The target is a bacterial transposase IS204/IS1001/IS1096/IS1165 zinc-finger domain-containing protein.

Target sequence, possibly a single domain: MTPAKEHPPIFSATLGLSHPWQITAVLFSKEGKRMDITVDFVHGSTFTCPTCGAKGVPCDTESETWHHNNFFRYAAYLHARVPQVDCACCGKKPVERPWTRAGSKFELVL

Starting antibody Fv, with heavy (H:) and light (L:) chains each numbered sequentially: VH: EVQLVESGGGLVQPGGSLRLSCAASGFTFSKFMMVWVRQAPGKGLEWVAFILSDGDVTYYADTMKGRFTISRDNSKNTLYLQMNSLRAEDTAVYYCTRLSLTEPDKPVWGQGTLVTVSS VL: DIQMTQSPSSLSASVGDRVTITCSASSSSINIYWYQQKPGKSPKPWIYRGSELQSGVPSRFSGSGSGTDFTLTISSLQPEDFATYYCQHLLYNTFTFGQGTKVEIK

Co-folded model of the target and the binder:
């Protein structure tokens, strides 16, 4: 698979992305058999506390990189700015990440 | 204080070579991608090359035609640009800049180093 | 290769004018940056993600747009805003700038 001017819609579907999440860049190395995908969220979006379901605007973000060793036959690194919500009853929590839903082979890079 | 300082520019004849360096301080260099951008006198900004944070993957503007090599040494917090077969149209101020794939509000630019290619 | 086209290439305006600069990409993009550059200085990051202001950027600046078309707007031009503005994006192995828009005193 080689990158096109626009990434295939199946990338977003496979990653489980819907509003407010979107792919912002796809960097592709044919020689390295590697791709680097960035995802981000629309500014001003609200998110749900994963514990209690309360909605809020993020108070902070943390950078994360996730790795998949066979994403469309390439090693893929997914780079994301993950919002943190400060829930009154639950404290500060990272939001659920669409690309980590059940069955996902993406693993956090430490 | 986050800082990028370019060096290695100067006057060189056509066909010559130069190696530019960009010394980084005040941040975790290995977490950022790095970019070389140039600006010819009186002209706009033109990207030259960029390199991902781990140093394994590089990208070049089509106009460089394999004459330039970007590299980095994360242990020395230094970015490099090896420029070979220099031409008059390579005359420009060369900037290094950092960019985070995950922190889009954190770009930082150096002050630039002048490369002049002239007989 | 992905291209970025800015319009206009230059404009003359007076203090207090509303100024609009456009940037069109040859491919759809949502990750547009804007930079301000004054003569003899390095570019300064100005707007990221098409609409988010960098710290210290005055609120008279705004960014908008999606898909292939983006704008930078100055609601009431001030003397310190006379500069060249560049749009830029990182997408599909490229780090592409527009040609720049020079904003000059009328």
């Amino acid at each position: 698979m080689t990158p096109a001017k626009e990434h295939p819609p199946i990338f977003s579907a496979t990653l489980g992305l819907s509003h407010p999440w979107q792919i912002t860049a796809v960097l592709f190395s044919k020689e390295g058999k590697r791709m680097d995908i960035t995802v981000d969220f629309v500014h001003g979006s609200t998110f749900t506390c994963p514990t209690c379901g309360a909605k809020g605007v993020p108070c902070d973000t943390e950078s994360e990189t996730w790795h998949h060793n066979n994403f469309f036959r390439y090693a893929a690194y997914l780079h994301a700015r993950v919002p943190q919500v400060d829930c009154a009853c639950c404290g500060k929590k990272p939001v659920e990440r669409p690309w980590t839903r059940a069955g996902s082979k993406f693993e956090l890079v430490l | 204080e986050v800082q990028l300082v370019e060096s290695g520019g100067g006057l060189v004849q056509p066909g010559g070579s130069l190696r530019l360096s960009c010394a980084a301080s005040g941040f975790t260099f290995s977490k950022f991608m790095m970019v070389w951008v140039r600006q010819a006198p009186g002209k706009g900004l033109e990207w030259v090359a960029f390199i991902l944070s781990d140093g394994d993957v590089t990208y070049y503007a089509d106009t460089m035609k394999g004459r330039f090599t970007i590299s980095r040494d994360n242990s020395k917090n230094t970015l490099y640009l090896q420029m070979n077969s220099l031409r008059a149209e390579d005359t420009a101020v060369y900037y290094c800049t950092r960019l985070s794939l995950t922190e889009p509000d954190k770009p930082v630019w150096g002050q630039g180093t002048l490369v002049t290619v002239s007989s | 290769d992905i291209q970025m086209t800015q319009s206009p290439s230059s404009l003359s305006a007076s203090v207090g004018d509303r100024v609009t600069i456009t940037c069109s990409a040859s491919s759809s993009s949502i990750n547009i940056y804007w930079y301000q550059q004054k003569p003899g200085k390095s570019p300064k990051p100005w707007i990221y993600r098409g609409s988010e202001l960098q710290s210290g950027v005055p609120s008279r600046f705004s960014g908008s747009g999606s898909g292939t078309d983006f704008t930078l707007t100055i609601s009431s031009l001030q003397p310190e805003d006379f500069a060249t503005y560049y749009c830029q994006h990182l997408l599909y192995n490229t780090f592409t700038f527009g040609q720049g828009t020079k904003v000059e005193i009328k």

All structures and binding outcomes here are computed predictions, and none has been measured.

Round 1 tries H:D54->Q in CDR-H2, where the aspartate forms a salt bridge with the target's R34. Adding this change should make binding about the same as for the starting design, which remains the incumbent, the best design so far. The glutamine holds no lasting contact, but nearby H:D56 takes up the bridge to R34, which probably offsets the loss.

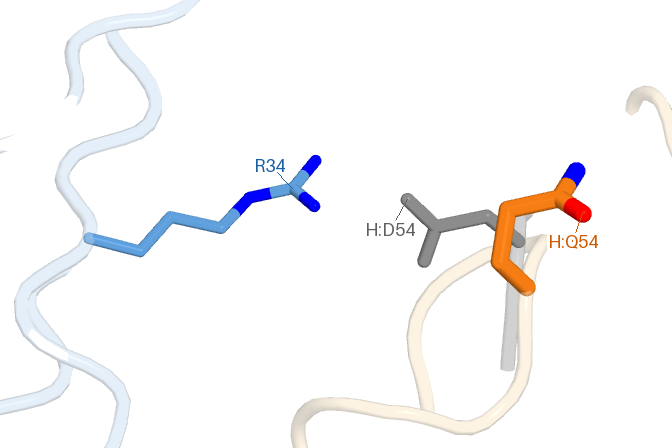
H:D54->Q beside the target's R34, with the old side chain gray, the new one orange and target residues blue. Here and below, any dashes link polar atoms that lie close in one sampled model; the text counts only contacts that most of the models share.

Round 2 tests H:Y59->T. This CDR-H2 tyrosine lies against the target's L27 and F28 and hydrogen-bonds to the F28 backbone. Predicted binding goes down sharply, and the change is dropped. Threonine loses hold of the target, although H:L52 gains contact with L27 and L:N93 a backbone hydrogen bond with V26. In this design, those gains apparently cannot replace what the tyrosine supplies.

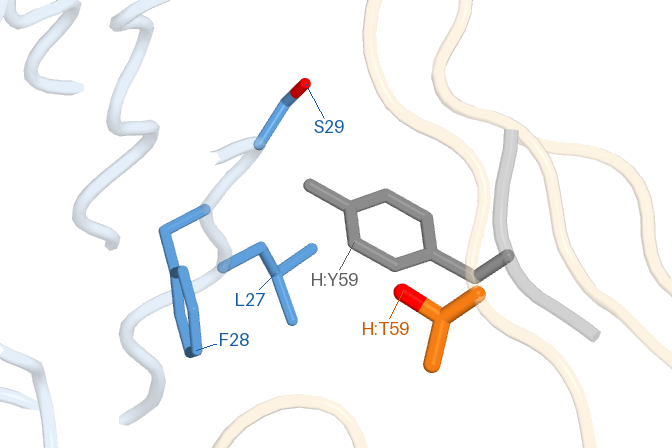
H:Y59->T with the target's L27, F28 and S29.

Round 3 makes L:E52->F in CDR-L2, replacing a glutamate that rests against the target's H43 and hydrogen-bonds to it. The resulting complex is likely looser than the incumbent's, so the glutamate stays. Phenylalanine still touches H43 but cannot make the hydrogen bond, which suggests that polar pairing matters more here than bulk.

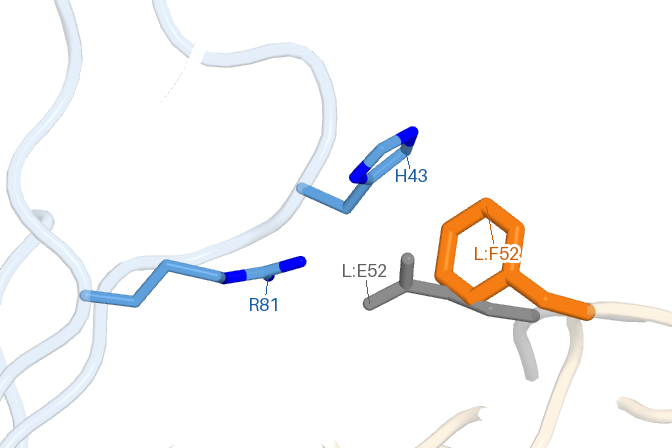
L:E52->F with the target's H43 and R81.

Round 4 brings H:T102->E to CDR-H3. The threonine hydrogen-bonds to the target's S63 and nestles among S63, H79 and A80. Adding this change should make binding much weaker, and it is discarded. The variant cannot be placed reliably on the target, so its contacts are unknown. A longer, charged side chain may fit poorly in a niche that suits a compact hydroxyl-bearing one.

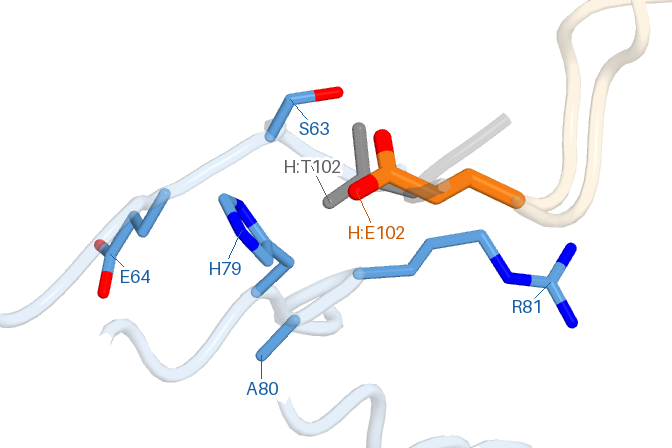
H:T102->E overlaid on the incumbent's pose, with the target's S63, E64, H79 and A80.

Round 5 combines H:L52->F in CDR-H2 with L:N31->R in CDR-L1. The leucine touches the target's D36, and the asparagine touches T24. Predicted binding falls steeply, and neither change is kept. No dependable binding geometry emerges. Both replacements are larger and could crowd the target's strands, but their effects cannot be separated.

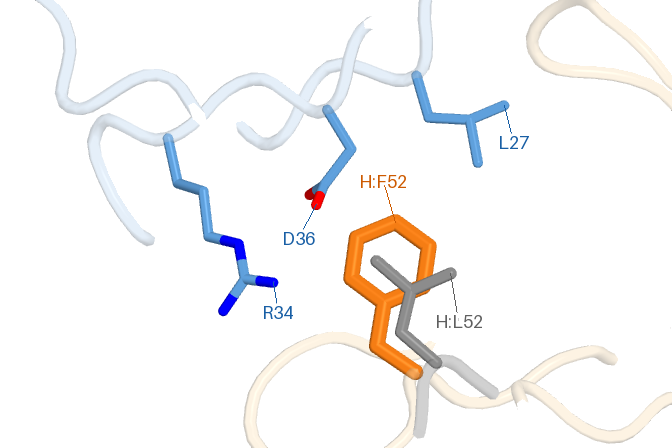
H:L52->F overlaid on the incumbent's pose, with the target's L27, R34 and D36.

Round 6 pairs H:D56->A with L:I30->N. The CDR-H2 aspartate has no persistent contact in the incumbent, while the CDR-L1 isoleucine leans on the target's Q22 and T24. The complex bearing both changes is likely tighter, and this variant becomes the incumbent. L:N30 hydrogen-bonds to Q22, H:A56 grazes R34, and H:Y59 eases away from L27. An amide plausibly suits the polar Q22 and T24 better than a hydrocarbon does, though the gain belongs to the pair.

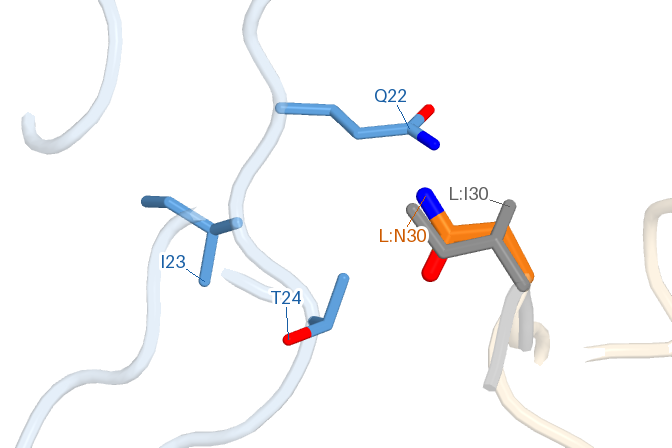
L:I30->N with the target's Q22, I23 and T24.

Round 7 tries H:F50->Y together with L:N30->S. The CDR-H2 phenylalanine sits against the target's L27, and the asparagine hydrogen-bonds to Q22. Adding these changes should make binding far weaker, so the incumbent stands. The variant's placement is too uncertain to show contacts. A hydroxyl may be unwelcome beside the nonpolar L27, or serine may be too short to reach Q22, or both.

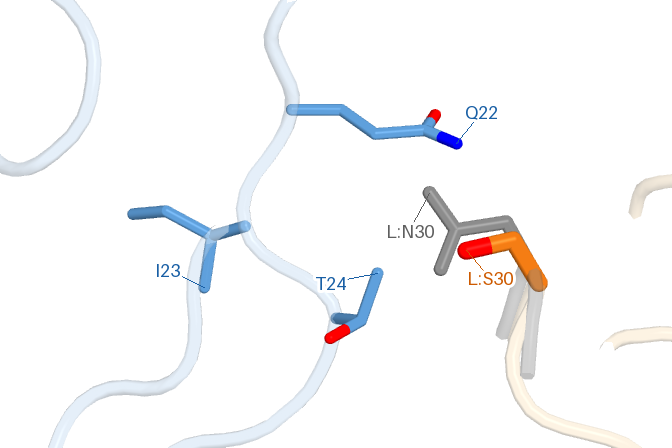
L:N30->S with the target's Q22, I23 and T24.

Round 8 tests H:L101->R, at a CDR-H3 leucine that rests on the target's H79. Predicted binding goes down a long way, and the leucine is retained. The model finds no convincing arrangement for this complex. Arginine may be too long, and its charge too costly to bury, in a space that a leucine fills.

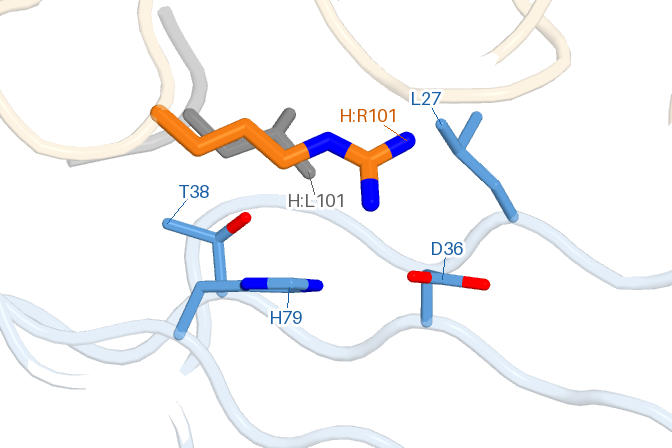
H:L101->R overlaid on the incumbent's pose, with the target's L27, D36, T38 and H79.

Round 9 makes H:L101->S and H:P104->L, both in CDR-H3, where the leucine meets the target's H79 and the proline meets R81. This complex is likely looser than the incumbent's, and the pair is set aside. Neither new residue keeps a stable contact. H:T102 also loses S63, and L:R49 no longer presses against D40, although L:N30 moves closer to Q22. Losing the leucine's bulk, the proline's rigidity or both may unsettle the loop.

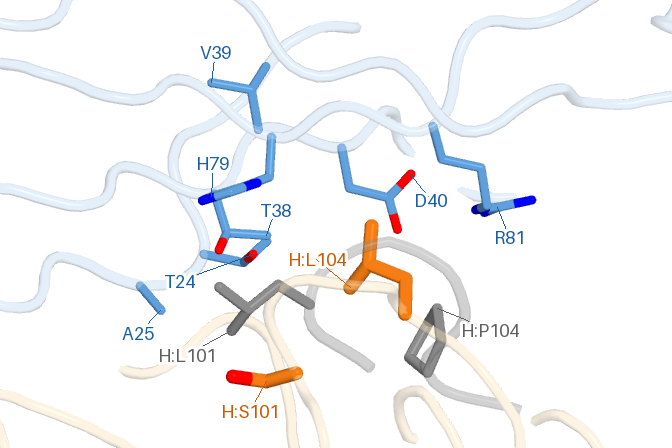
H:L101->S and H:P104->L with the target's T38, D40, H79 and R81.

Round 10 combines L:S28->K with L:R49->I. The CDR-L1 serine touches the target's E6 and shares a backbone hydrogen bond with K5. The CDR-L2 arginine lies along D40 and forms a salt bridge with it, despite sitting near the like-charged R81. Adding these changes should make binding weaker, and neither goes forward. The lysine still touches E6 and the isoleucine D40, but the K5 bond and the salt bridge disappear. L:N30 trades its hydrogen bond to Q22 for simple contact, L:N93 no longer lies against F28, and H:T102 gains a backbone bond to S63. The lost polar links probably matter, though neither change can be blamed alone.

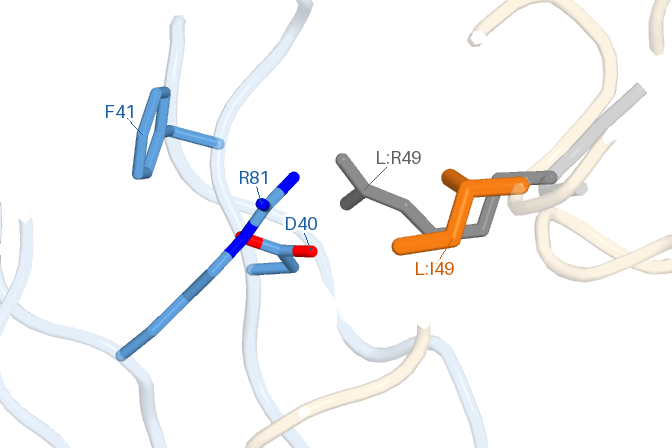
L:R49->I with the target's D40, F41 and R81.

Round 11 tries H:T102->R, replacing the threonine that hydrogen-bonds to the target's S63 and fits against S63, H79 and A80. Predicted binding goes down, and threonine stays. The arginine makes hydrogen bonds with S63 and T65 and lies along T65 and H79, but gives up the close fit against S63 and A80. Taken with the glutamate result, this suggests that the site prefers a small neutral residue to a long one of either charge, even one offering new hydrogen bonds.

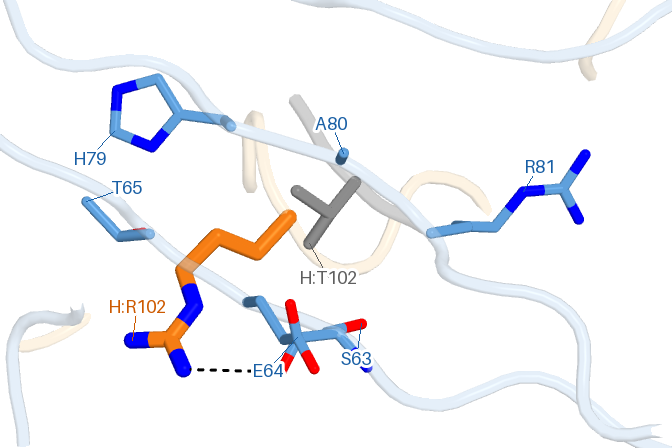
H:T102->R with the target's S63, T65, H79 and A80.

Round 12 tests L:R49->Q alone, at the arginine that bridges to the target's D40 near R81. The complex is likely looser than with the incumbent, which is unchanged. Glutamine hydrogen-bonds to both D40 and R81 and removes the like-charge pairing. As with isoleucine, however, the salt bridge is gone, and it appears to be worth more than that relief.

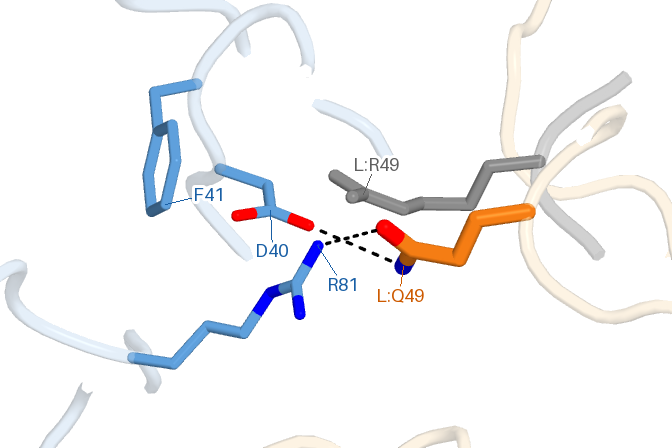
L:R49->Q with the target's D40, F41 and R81.

Round 13 makes L:L91->Y and L:N93->T in CDR-L3. The leucine only brushes the target's T24, A25 and V26, while the asparagine lies against F28 and hydrogen-bonds to its backbone. Adding these changes should make binding much weaker, and both are dropped. No trustworthy model of the complex results. Tyrosine might crowd the strand, or threonine might miss the backbone bond, but the cause is unresolved.

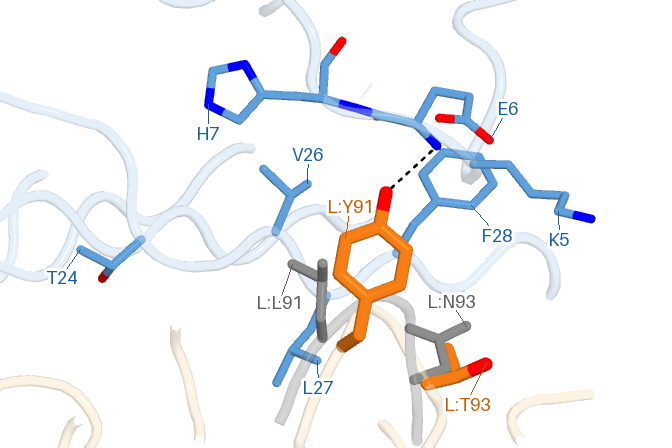
L:L91->Y and L:N93->T with the target's T24, V26, L27 and F28.

Round 14 tries H:Y59->P. In the current incumbent, the tyrosine only skims the target's L27, F28 and S29. Predicted binding goes up, and this variant becomes the incumbent. Proline makes no sustained contact itself, but its neighbours shift: H:L52 settles against D36, H:A56 against R34, and H:V57 moves from S29 to F28. Threonine also lost contact here and fared badly, so merely removing the ring is an unlikely explanation. Proline may favor a better-fitting CDR-H2 shape, and the tyrosine now has less to lose than it did in round 2.

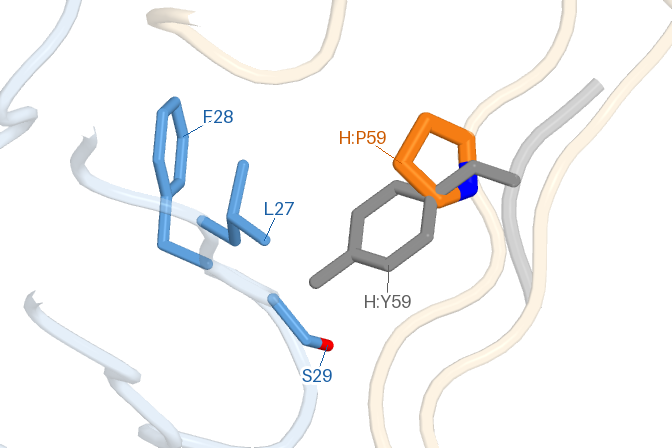
H:Y59->P with the target's L27, F28 and S29.

Round 15 tests L:Y48->F, at a framework tyrosine in marginal contact with the target's R81. The complex is likely about as tight as the incumbent's, and the change is not adopted. Phenylalanine keeps the same glancing contact, while L:Y92 loses touch with E6. The hydroxyl seems to contribute little.

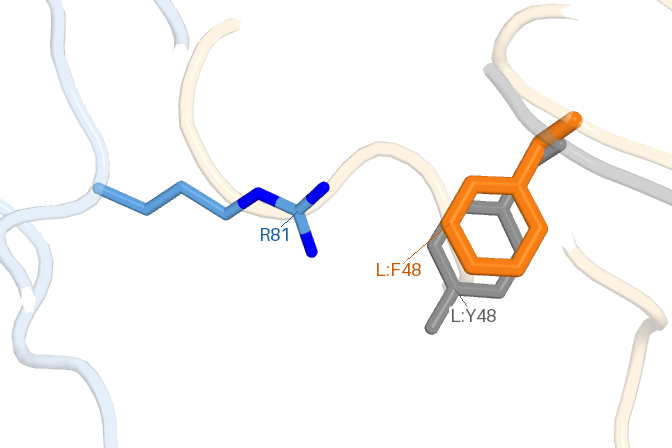
L:Y48->F beside the target's R81.

The best design overall comes from round 14 and carries H:D56->A, H:Y59->P and L:I30->N. It is predicted to bind far better than the starting design, and its interface is modelled with confidence.

Its sequence is: VH: EVQLVESGGGLVQPGGSLRLSCAASGFTFSKFMMVWVRQAPGKGLEWVAFILSDGAVTPYADTMKGRFTISRDNSKNTLYLQMNSLRAEDTAVYYCTRLSLTEPDKPVWGQGTLVTVSS VL: DIQMTQSPSSLSASVGDRVTITCSASSSSNNIYWYQQKPGKSPKPWIYRGSELQSGVPSRFSGSGSGTDFTLTISSLQPEDFATYYCQHLLYNTFTFGQGTKVEIK

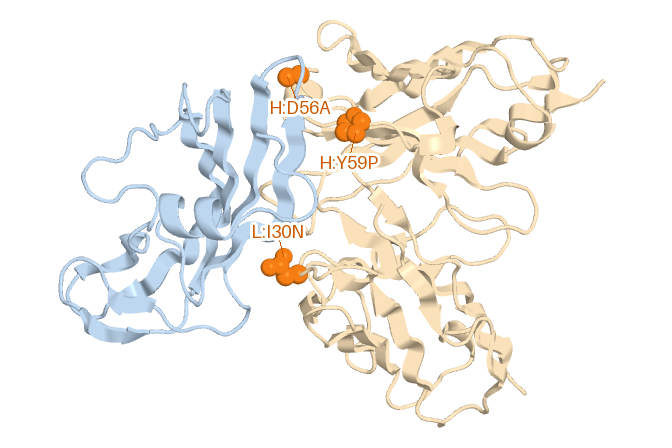
The whole final complex, with the target pale blue, the binder pale orange and side chains that differ from the start as orange spheres.

Against this target, the predictions favor a nonpolar centre with matched polar partners around it. H:F50, H:L52 and H:L101 gather over the target's L27, with H:L101 also covering T38 and H79, while H:V57 meets F28 and L:Y92 meets V26. CDR-H3 does best with a compact hydroxyl-bearing residue at H:102 for S63, and its proline at H:104 rests on R81. Amides at L:30, L:31 and L:93 supply hydrogen bonds to Q22 and to the backbone of I23, T24 and F28.

Among the charges, the predictions favor arginine at L:49 for the target's D40, and glutamate at L:52 for H43 and, in the final model, R81. The bridge from H:D54 to R34 appears replaceable when a neighbouring acid can take over. Proline at H:59, alongside alanine at H:56, seems to help by shaping CDR-H2. The predictions argue against long charged residues at H:101 or H:102, against neutral substitutes for L:R49 and against an aromatic ring at L:52. Extra bulk facing the central strands is also suspect, although that evidence comes mostly from paired changes.